A binder to the GIY-YIG domain-containing protein from Desulfovibrionaceae faces a chemically mixed surface. Aromatic rings lie among basic side chains, amides and exposed backbone, spread mostly over strands and loops. Covering nonpolar atoms is generally favorable, whereas covering polar ones strips away water whose hydrogen bonds need replacing.

The target sequence is: MFKQKNWPFTGKSGTEYTLGIFAKTRPIPEYGGVYILAYTHPRGHRAGFKVNVLYIGKTRNFRKELENPPQADRLWEGNWNCIYLLRIDEPERRKEVLADLVAGNEISCQ

The starting design, a helical minibinder of 73 residues, is: NPGEEEEEANERLDRYSDKILKEIMRMIRKGATIEQVEKRIYELVKKYGLLEKDARALFYFVLEVFFGIEVNQ

Folding the sequences together gives this model.
């Protein structure tokens, strides 16, 4: 488990979303919401982490979705090592949050 | 120039942390053990003129992310 359990991401609207950090080797919850897949590395003790966003998606079930993630070959090539999750039970809200995050962040895997 | 030197050190840490982690990830993908990973991280940190605490931070990150081992600090 990371010492830091959450990481903030900002949408185009300026809204800051606090996503939970999940390593790929940990059990993924079966609830739904919005997820970010990234290549994350430390920047030393002074700067925290660099989070390189590879893909942003939504799902009804994180565990089922991430068993076979979209763009798996591109994720492998991008050194995907970290998962960020935001639980959202309402489908329309998932759609809204996803659109905001996609518009507000540079994403390496299209 | 203390401010300039600190900024350069942060940039070096940022660049080399990425380079080191990518090499470590390749090793893990090929089946490297925790011991092999630790040894290599310290070698690369020394090679790039980084600090021992940087090696420890990188190693703890790798333990948590790739091996599922929580490091209490």
């Amino acid at each position: 488990m990371f010492k830091q359990k959450n990481w903030p991401f900002t949408g185009k609207s300026g809204t800051e979303y606090t996503l939970g950090i999940f390593a790929k080797t940990r059990p993924i919850p079966e609830y739904g919401g919005v997820y970010i897949l990234a290549y994350t590395h430390p920047r030393g003790h002074r700067a925290g982490f660099k989070v390189n966003v590879l893909y942003i998606g939504k799902t009804r079930n994180f565990r089922k979705e991430l068993e076979n993630p979209p763009q798996a070959d591109r994720l492998w090539e991008g050194n995907w090592n970290c998962i960020y999750l935001l639980r959202i039970d309402e489908p329309e809200r998932r759609k809204e949050v996803l659109a905001d995050l996609v518009a507000g962040n540079e994403i390496s895997c299209q | 120039n203390p401010g300039e030197e600190e900024e350069e050190a942060n940039e070096r840490l940022d660049r080399y942390s990425d380079k080191i982690l990518k090499e470590i990830m390749r090793m893990i993908r090929k089946g490297a053990t925790i011991e092999q990973v630790e040894k290599r991280i310290y070698e690369l940190v020394k090679k790039y003129g980084l600090l021992e605490k940087d090696a420890r931070a990188l190693f703890y990150f790798v333990l948590e992310v790739f091996f599922g081992i929580e490091v209490n600090q």

All structures and effects described here are computational predictions, assessed at the interface, rather than measurements. Each step makes one or more mutations in the binder and is compared with the working design, the best variant up to that point.

## Step 1: Lysine at 65

With p.Val65Lys, the binder is predicted to bind much more weakly. Val65, in helix 3, rests against target Phe2, Asn81 and Cys82. The variant cannot be placed reliably, but a long, charged side chain plausibly suits this partly nonpolar patch poorly.

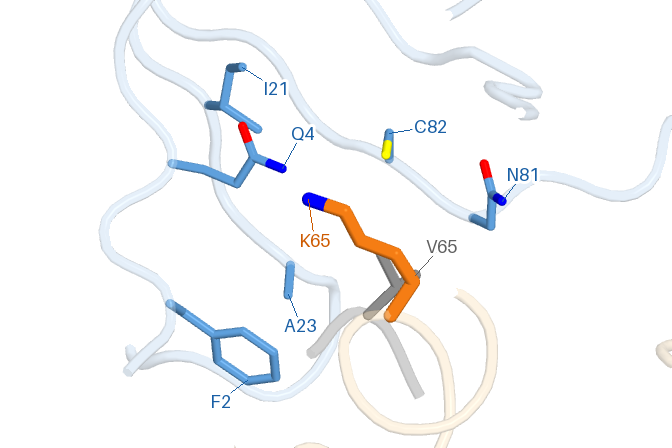
The p.Val65Lys site near target Phe2, Asn81 and Cys82, with the old side chain gray, the new one orange and target residues blue. Throughout, dashed lines are the polar contacts of just the one model drawn; a bond that most other predictions lack is treated as absent in the text.

## Step 2: Methionine at 61

The mutation p.Phe61Met brings a predicted loss. From helix 3, the original ring reaches target Phe2, Thr40, His41, Pro42 and Phe49. Methionine's contacts are uncertain; since it too is hydrophobic, the ring's breadth and rigidity may matter.

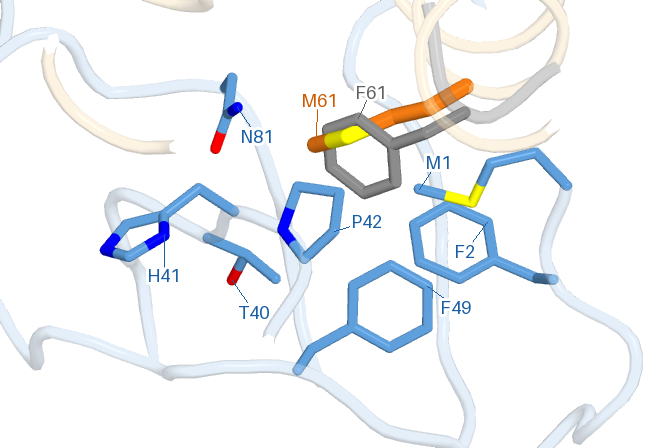
The p.Phe61Met site among target Phe2, Pro42 and Phe49.

## Step 3: Positions 13 and 18

Predicted affinity decreases sharply when p.Leu13Gln and p.Asp18Leu are combined in helix 1. Leu13 only grazes target Arg43, while Asp18 hydrogen-bonds to target Tyr39 and lies against His41. Losing the polar side chain at 18 is a plausible cause, but neither mutation is isolated and no dependable complex emerges.

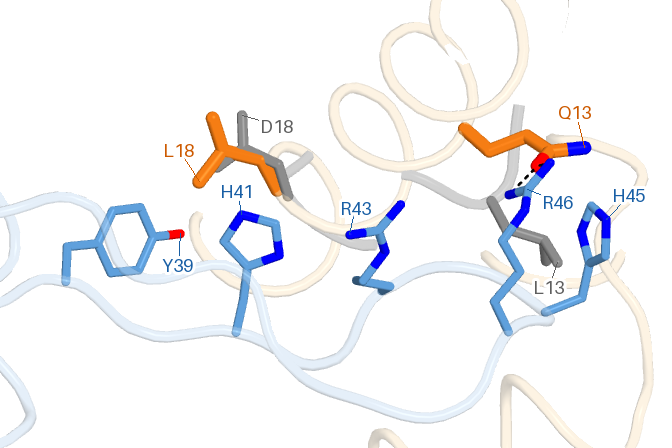
The mutations p.Leu13Gln and p.Asp18Leu with target Tyr39, His41 and Arg43.

## Step 4: Positions 13 and 65

Pairing p.Leu13Phe with p.Val65Ala gives a predicted loss. Alanine would cover less of target Phe2, Asn81 and Cys82 than valine does, and phenylalanine adds bulk near target Arg43. With the variant's placement unresolved, either could be responsible.

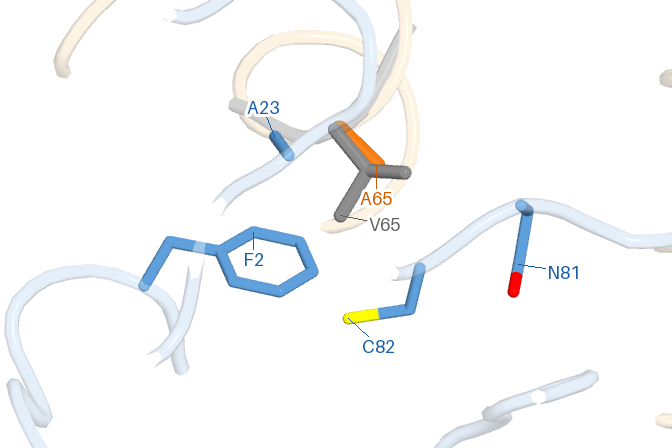
The p.Val65Ala site beside target Phe2, Asn81 and Cys82.

## Step 5: Positions 64 and 66

Together, p.Glu64Ala and p.Phe66Lys in helix 3 produce a large predicted loss. Glu64 touches target Met1 and Phe2, hydrogen-bonding to the latter's backbone, and Phe66 leans on target Asn81. Both sets of contacts may suffer, though the new arrangement is too uncertain to tell.

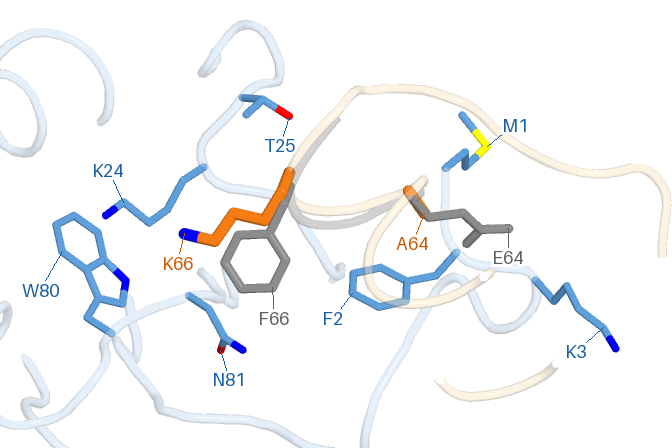
The p.Glu64Ala and p.Phe66Lys variant overlaid on the working design's pose, near target Met1, Phe2 and Asn81.

## Step 6: Arginine at 21

The p.Leu21Arg variant is predicted to bind far more weakly. Leu21, in helix 1, sits against the rings of target Tyr39 and His41. No trustworthy geometry is available for arginine, but burying its charge there is probably costly.

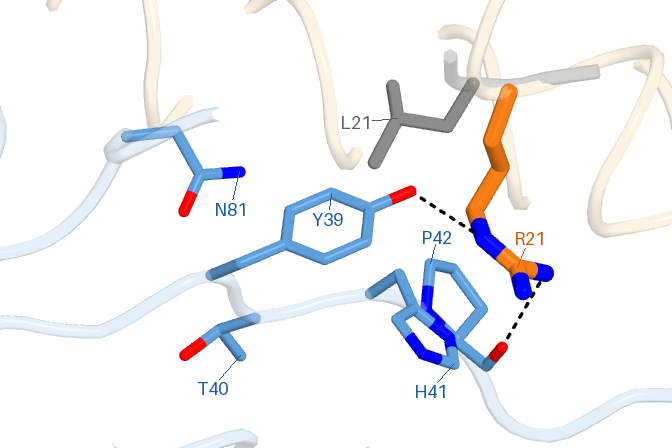
The p.Leu21Arg site facing target Tyr39 and His41.

## Step 7: Asparagine at 65

A large predicted loss follows p.Val65Asn. Asparagine is close to valine in size, so although its contacts are unresolved, this result and the lysine variant suggest that the patch around target Phe2 and Cys82 prefers a nonpolar partner. The starting sequence remains the working design.

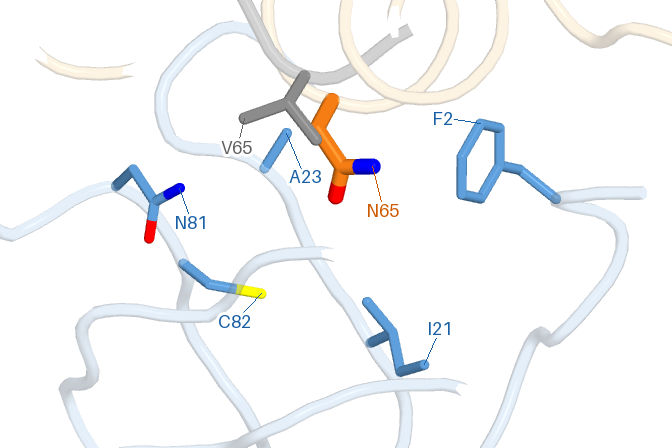
The p.Val65Asn site with target Phe2, Asn81 and Cys82.

## Step 8: Glutamine at 25

With p.Met25Gln, the binder is predicted to bind much more tightly. Methionine in helix 1 lies against target Tyr39 and Asn79; glutamine instead hydrogen-bonds to the backbone of Asn79 and to Asn81. Its amide apparently satisfies polar groups that methionine cannot. Elsewhere, binder Asp54 gains a hydrogen bond to target His45, and binder Phe61 loses contact with target His41. The mutation is carried forward.

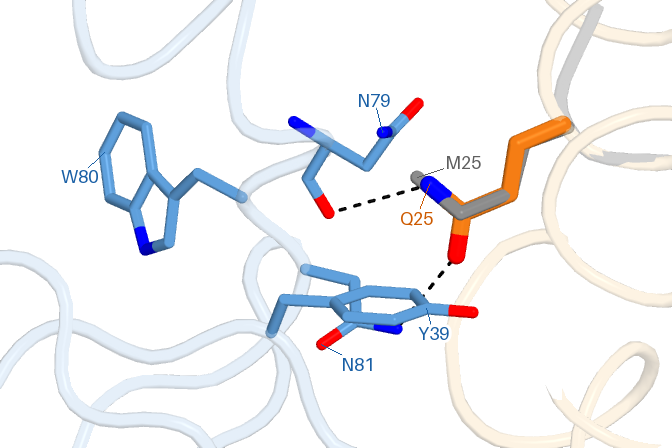
The p.Met25Gln site near target Tyr39, Asn79 and Asn81.

## Step 9: Leucine at 29

Predicted affinity decreases with p.Arg29Leu. Arginine reaches from helix 1 to lie against target Trp76 and hydrogen-bond to its backbone, whereas the shorter, nonpolar leucine makes no lasting contact. A new hydrogen bond between binder Glu6 and target His45 seems not to compensate, and Arg29 stays.

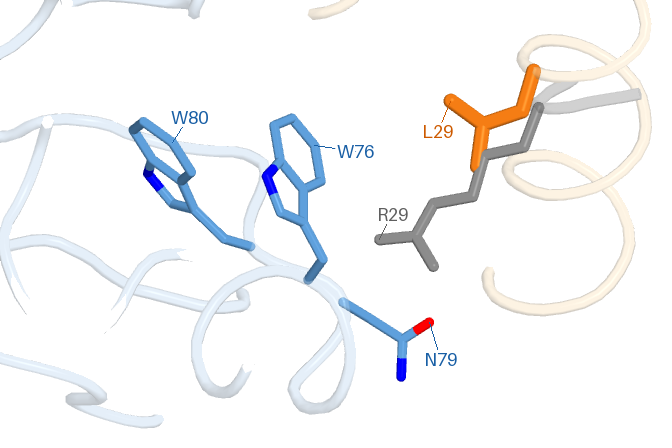
The p.Arg29Leu site beside target Trp76, Asn79 and Trp80.

## Step 10: Methionine at 71

The mutation p.Val71Met leaves predicted affinity essentially unchanged. Either side chain at this loop position merely brushes target Met1, so the added length finds no evident use. Valine is retained.

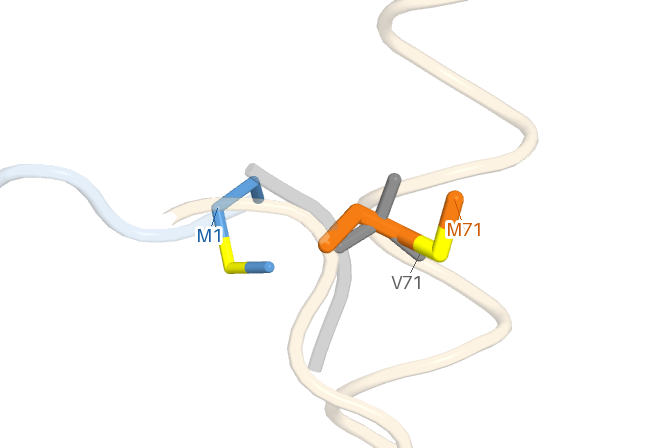
The p.Val71Met site and target Met1.

## Step 11: Positions 13 and 57

Combining p.Leu13Ala and p.Ala57Thr yields a predicted gain. In the working design, Leu13 now contacts target Arg43, Gly44 and Arg46, while alanine only skims Gly44. In helix 3, threonine replaces alanine's glancing contacts with firmer packing against target Pro42 and His45. Binder Lys22 also loses contact with target Asn79. The redistributed bulk may fit the target loop better, but neither mutation can be credited alone. Both are kept.

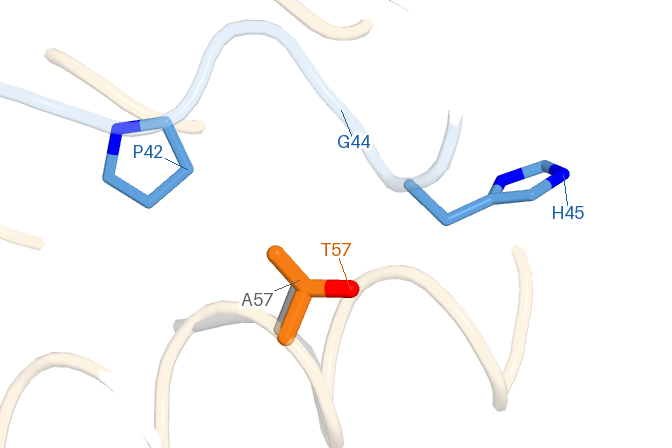
The p.Ala57Thr site near target Pro42, Gly44 and His45.

## Step 12: Methionine at 17

Predicted affinity increases with p.Ser17Met in helix 1. Serine scarcely reaches the target, whereas methionine extends along its Pro42, Arg43 and Gly44, probably filling vacant space. Binder Asn10 and Ala13 also gain packing against this loop, although binder Glu6 loses a salt bridge to target Arg46, and target His45 loses its hydrogen bond to binder Asp54 and its contact with Thr57. Met17 joins the working design.

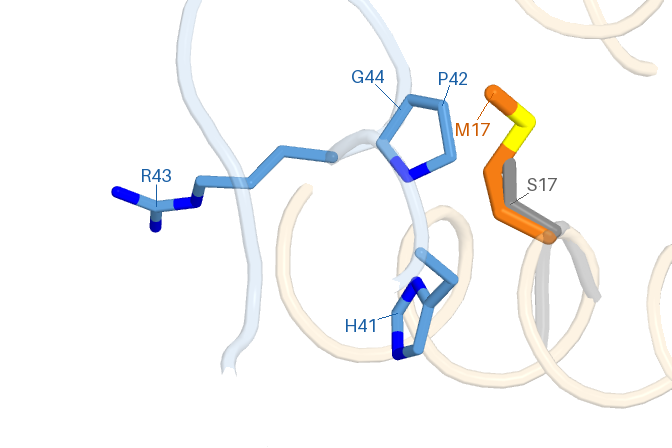
The p.Ser17Met site alongside target Pro42, Arg43 and Gly44.

## Step 13: Tyrosine at 57

The p.Thr57Tyr variant is predicted to bind about as tightly as the working design. Tyrosine trades threonine's contact with target Pro42 for one with Arg46. Binder Asn10, Phe61 and Glu64 also gain contacts, which leaves the lack of benefit unexplained. Threonine stays.

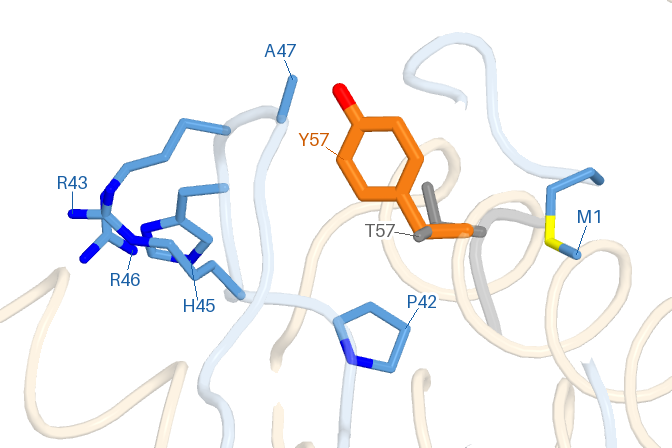
The p.Thr57Tyr site with target Pro42, His45 and Arg46.

## Step 14: Lysine at 64

Reversing a charge through p.Glu64Lys makes no appreciable difference to predicted affinity. Both side chains rest against target Phe2, suggesting that their methylene groups matter more than their charged tips. Glutamate is retained.

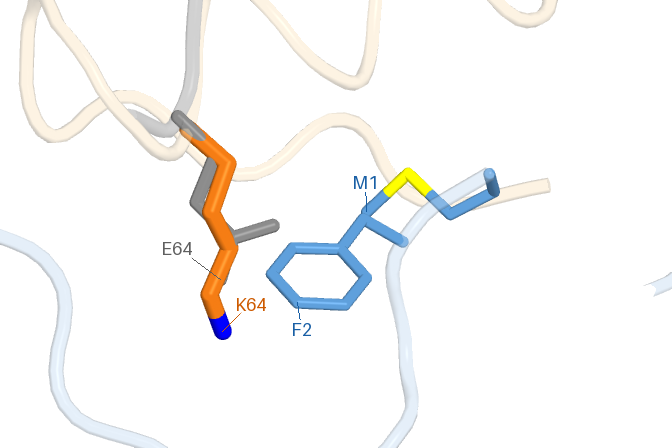
The p.Glu64Lys site beside target Met1 and Phe2.

## Step 15: Positions 18 and 72

Predicted affinity holds steady with p.Asp18Ser and p.Asn72Glu. Serine preserves the hydrogen bonds to target Tyr39 and the packing against Tyr39 and His41, so hydrogen bonding seems more relevant here than charge. Neither residue at loop position 72 engages the target consistently. The pair is not adopted.

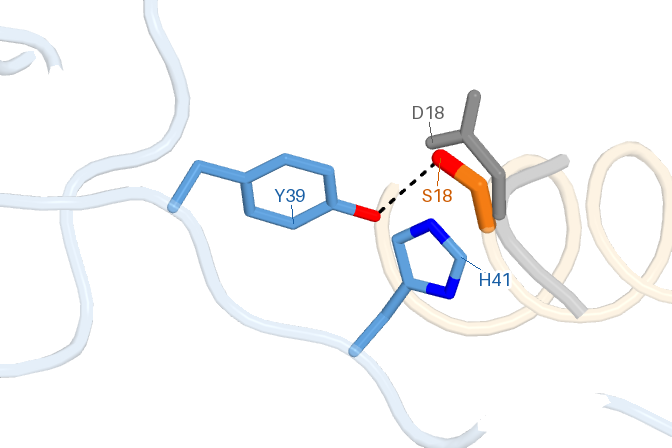
The p.Asp18Ser site facing target Tyr39 and His41.

## Step 16: Methionine at 60

There is neither a predicted gain nor a loss with p.Tyr60Met. This helix 3 position gives up its contact with target Met1, and binder Glu64 parts from target Phe2, so both contacts appear dispensable. Tyr60 remains.

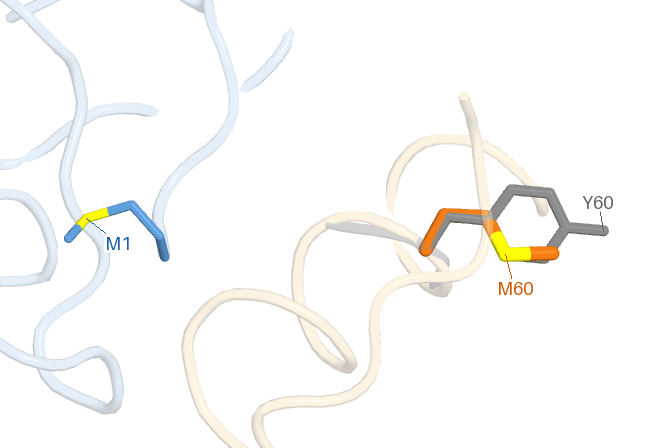
The p.Tyr60Met site and target Met1.

## Step 17: Aspartate at 46

With p.Lys46Asp, predicted binding is much the same. Neither side chain at this helix 2 position maintains contact with the target, which probably explains why a reversed charge is tolerated. Lysine is kept.

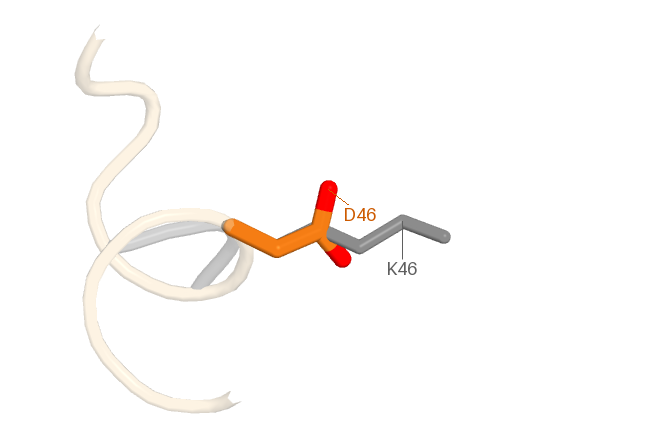
The p.Lys46Asp site, with no target residue near enough to draw.

## Step 18: Arginine at 61

The p.Phe61Arg variant is predicted to bind more weakly. In the working design, phenylalanine spans target Met1, Phe2, Thr40, Pro42, Phe49 and Cys82; arginine retains only Pro42 and Phe49. Binder Arg29 also loses its hydrogen bond to target Trp76, and binder Phe66 its contact with target Asn81. As with methionine, a flexible chain seems a poor substitute for the ring, which is retained.

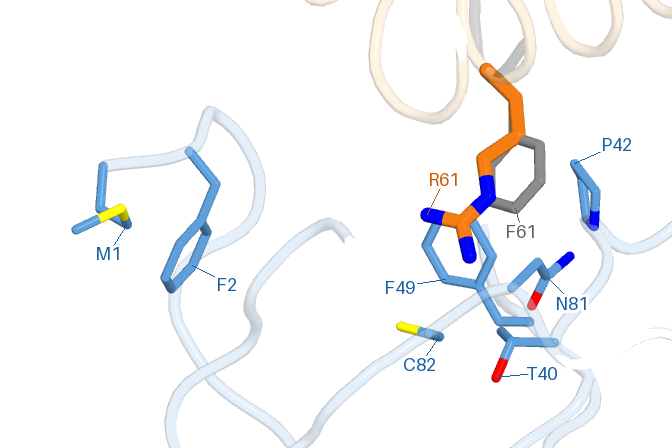
The p.Phe61Arg site among target Phe2, Pro42, Phe49 and Cys82.

## What the target asks of a binder

The best design of the series carries p.Leu13Ala, p.Ser17Met, p.Met25Gln and p.Ala57Thr, and is predicted to bind much more tightly than the start.

Its sequence is: NPGEEEEEANERADRYMDKILKEIQRMIRKGATIEQVEKRIYELVKKYGLLEKDARTLFYFVLEVFFGIEVNQ

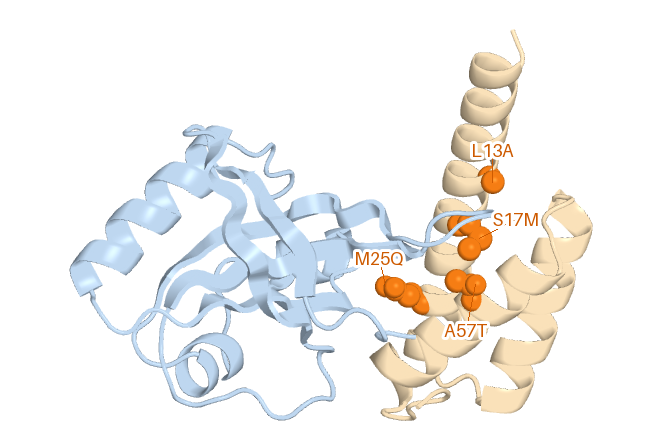
The final complex, with the target pale blue, the binder pale orange and side chains that differ from the start as orange spheres.

Binder helices 1 and 3 carry the modelled interface. The predictions favor a nonpolar center: an aromatic ring at 61 against target Phe2, Pro42 and Phe49, leucine at 21 against target Tyr39 and His41, and valine at 65 beside target Asn81. Along the target's Pro42 to Arg46 stretch, they favor methionine at 17 and the pairing of Ala13 with Thr57.

Around this center, the preferred side chains form hydrogen bonds: glutamine at 25 to target Asn79 and Asn81, arginine at 29 to the target's Trp76 backbone, and aspartate or serine at 18 to target Tyr39. Binder positions 46, 60, 64, 71 and 72 tolerate the neutral-ranking substitutions described above. The predictions argue against arginine at 21, polar or charged residues at 65, and removal of the ring at 61 or the hydrogen bond at 29. Leucine at 18 and lysine at 66 are also suspect, though each appears only alongside a second mutation.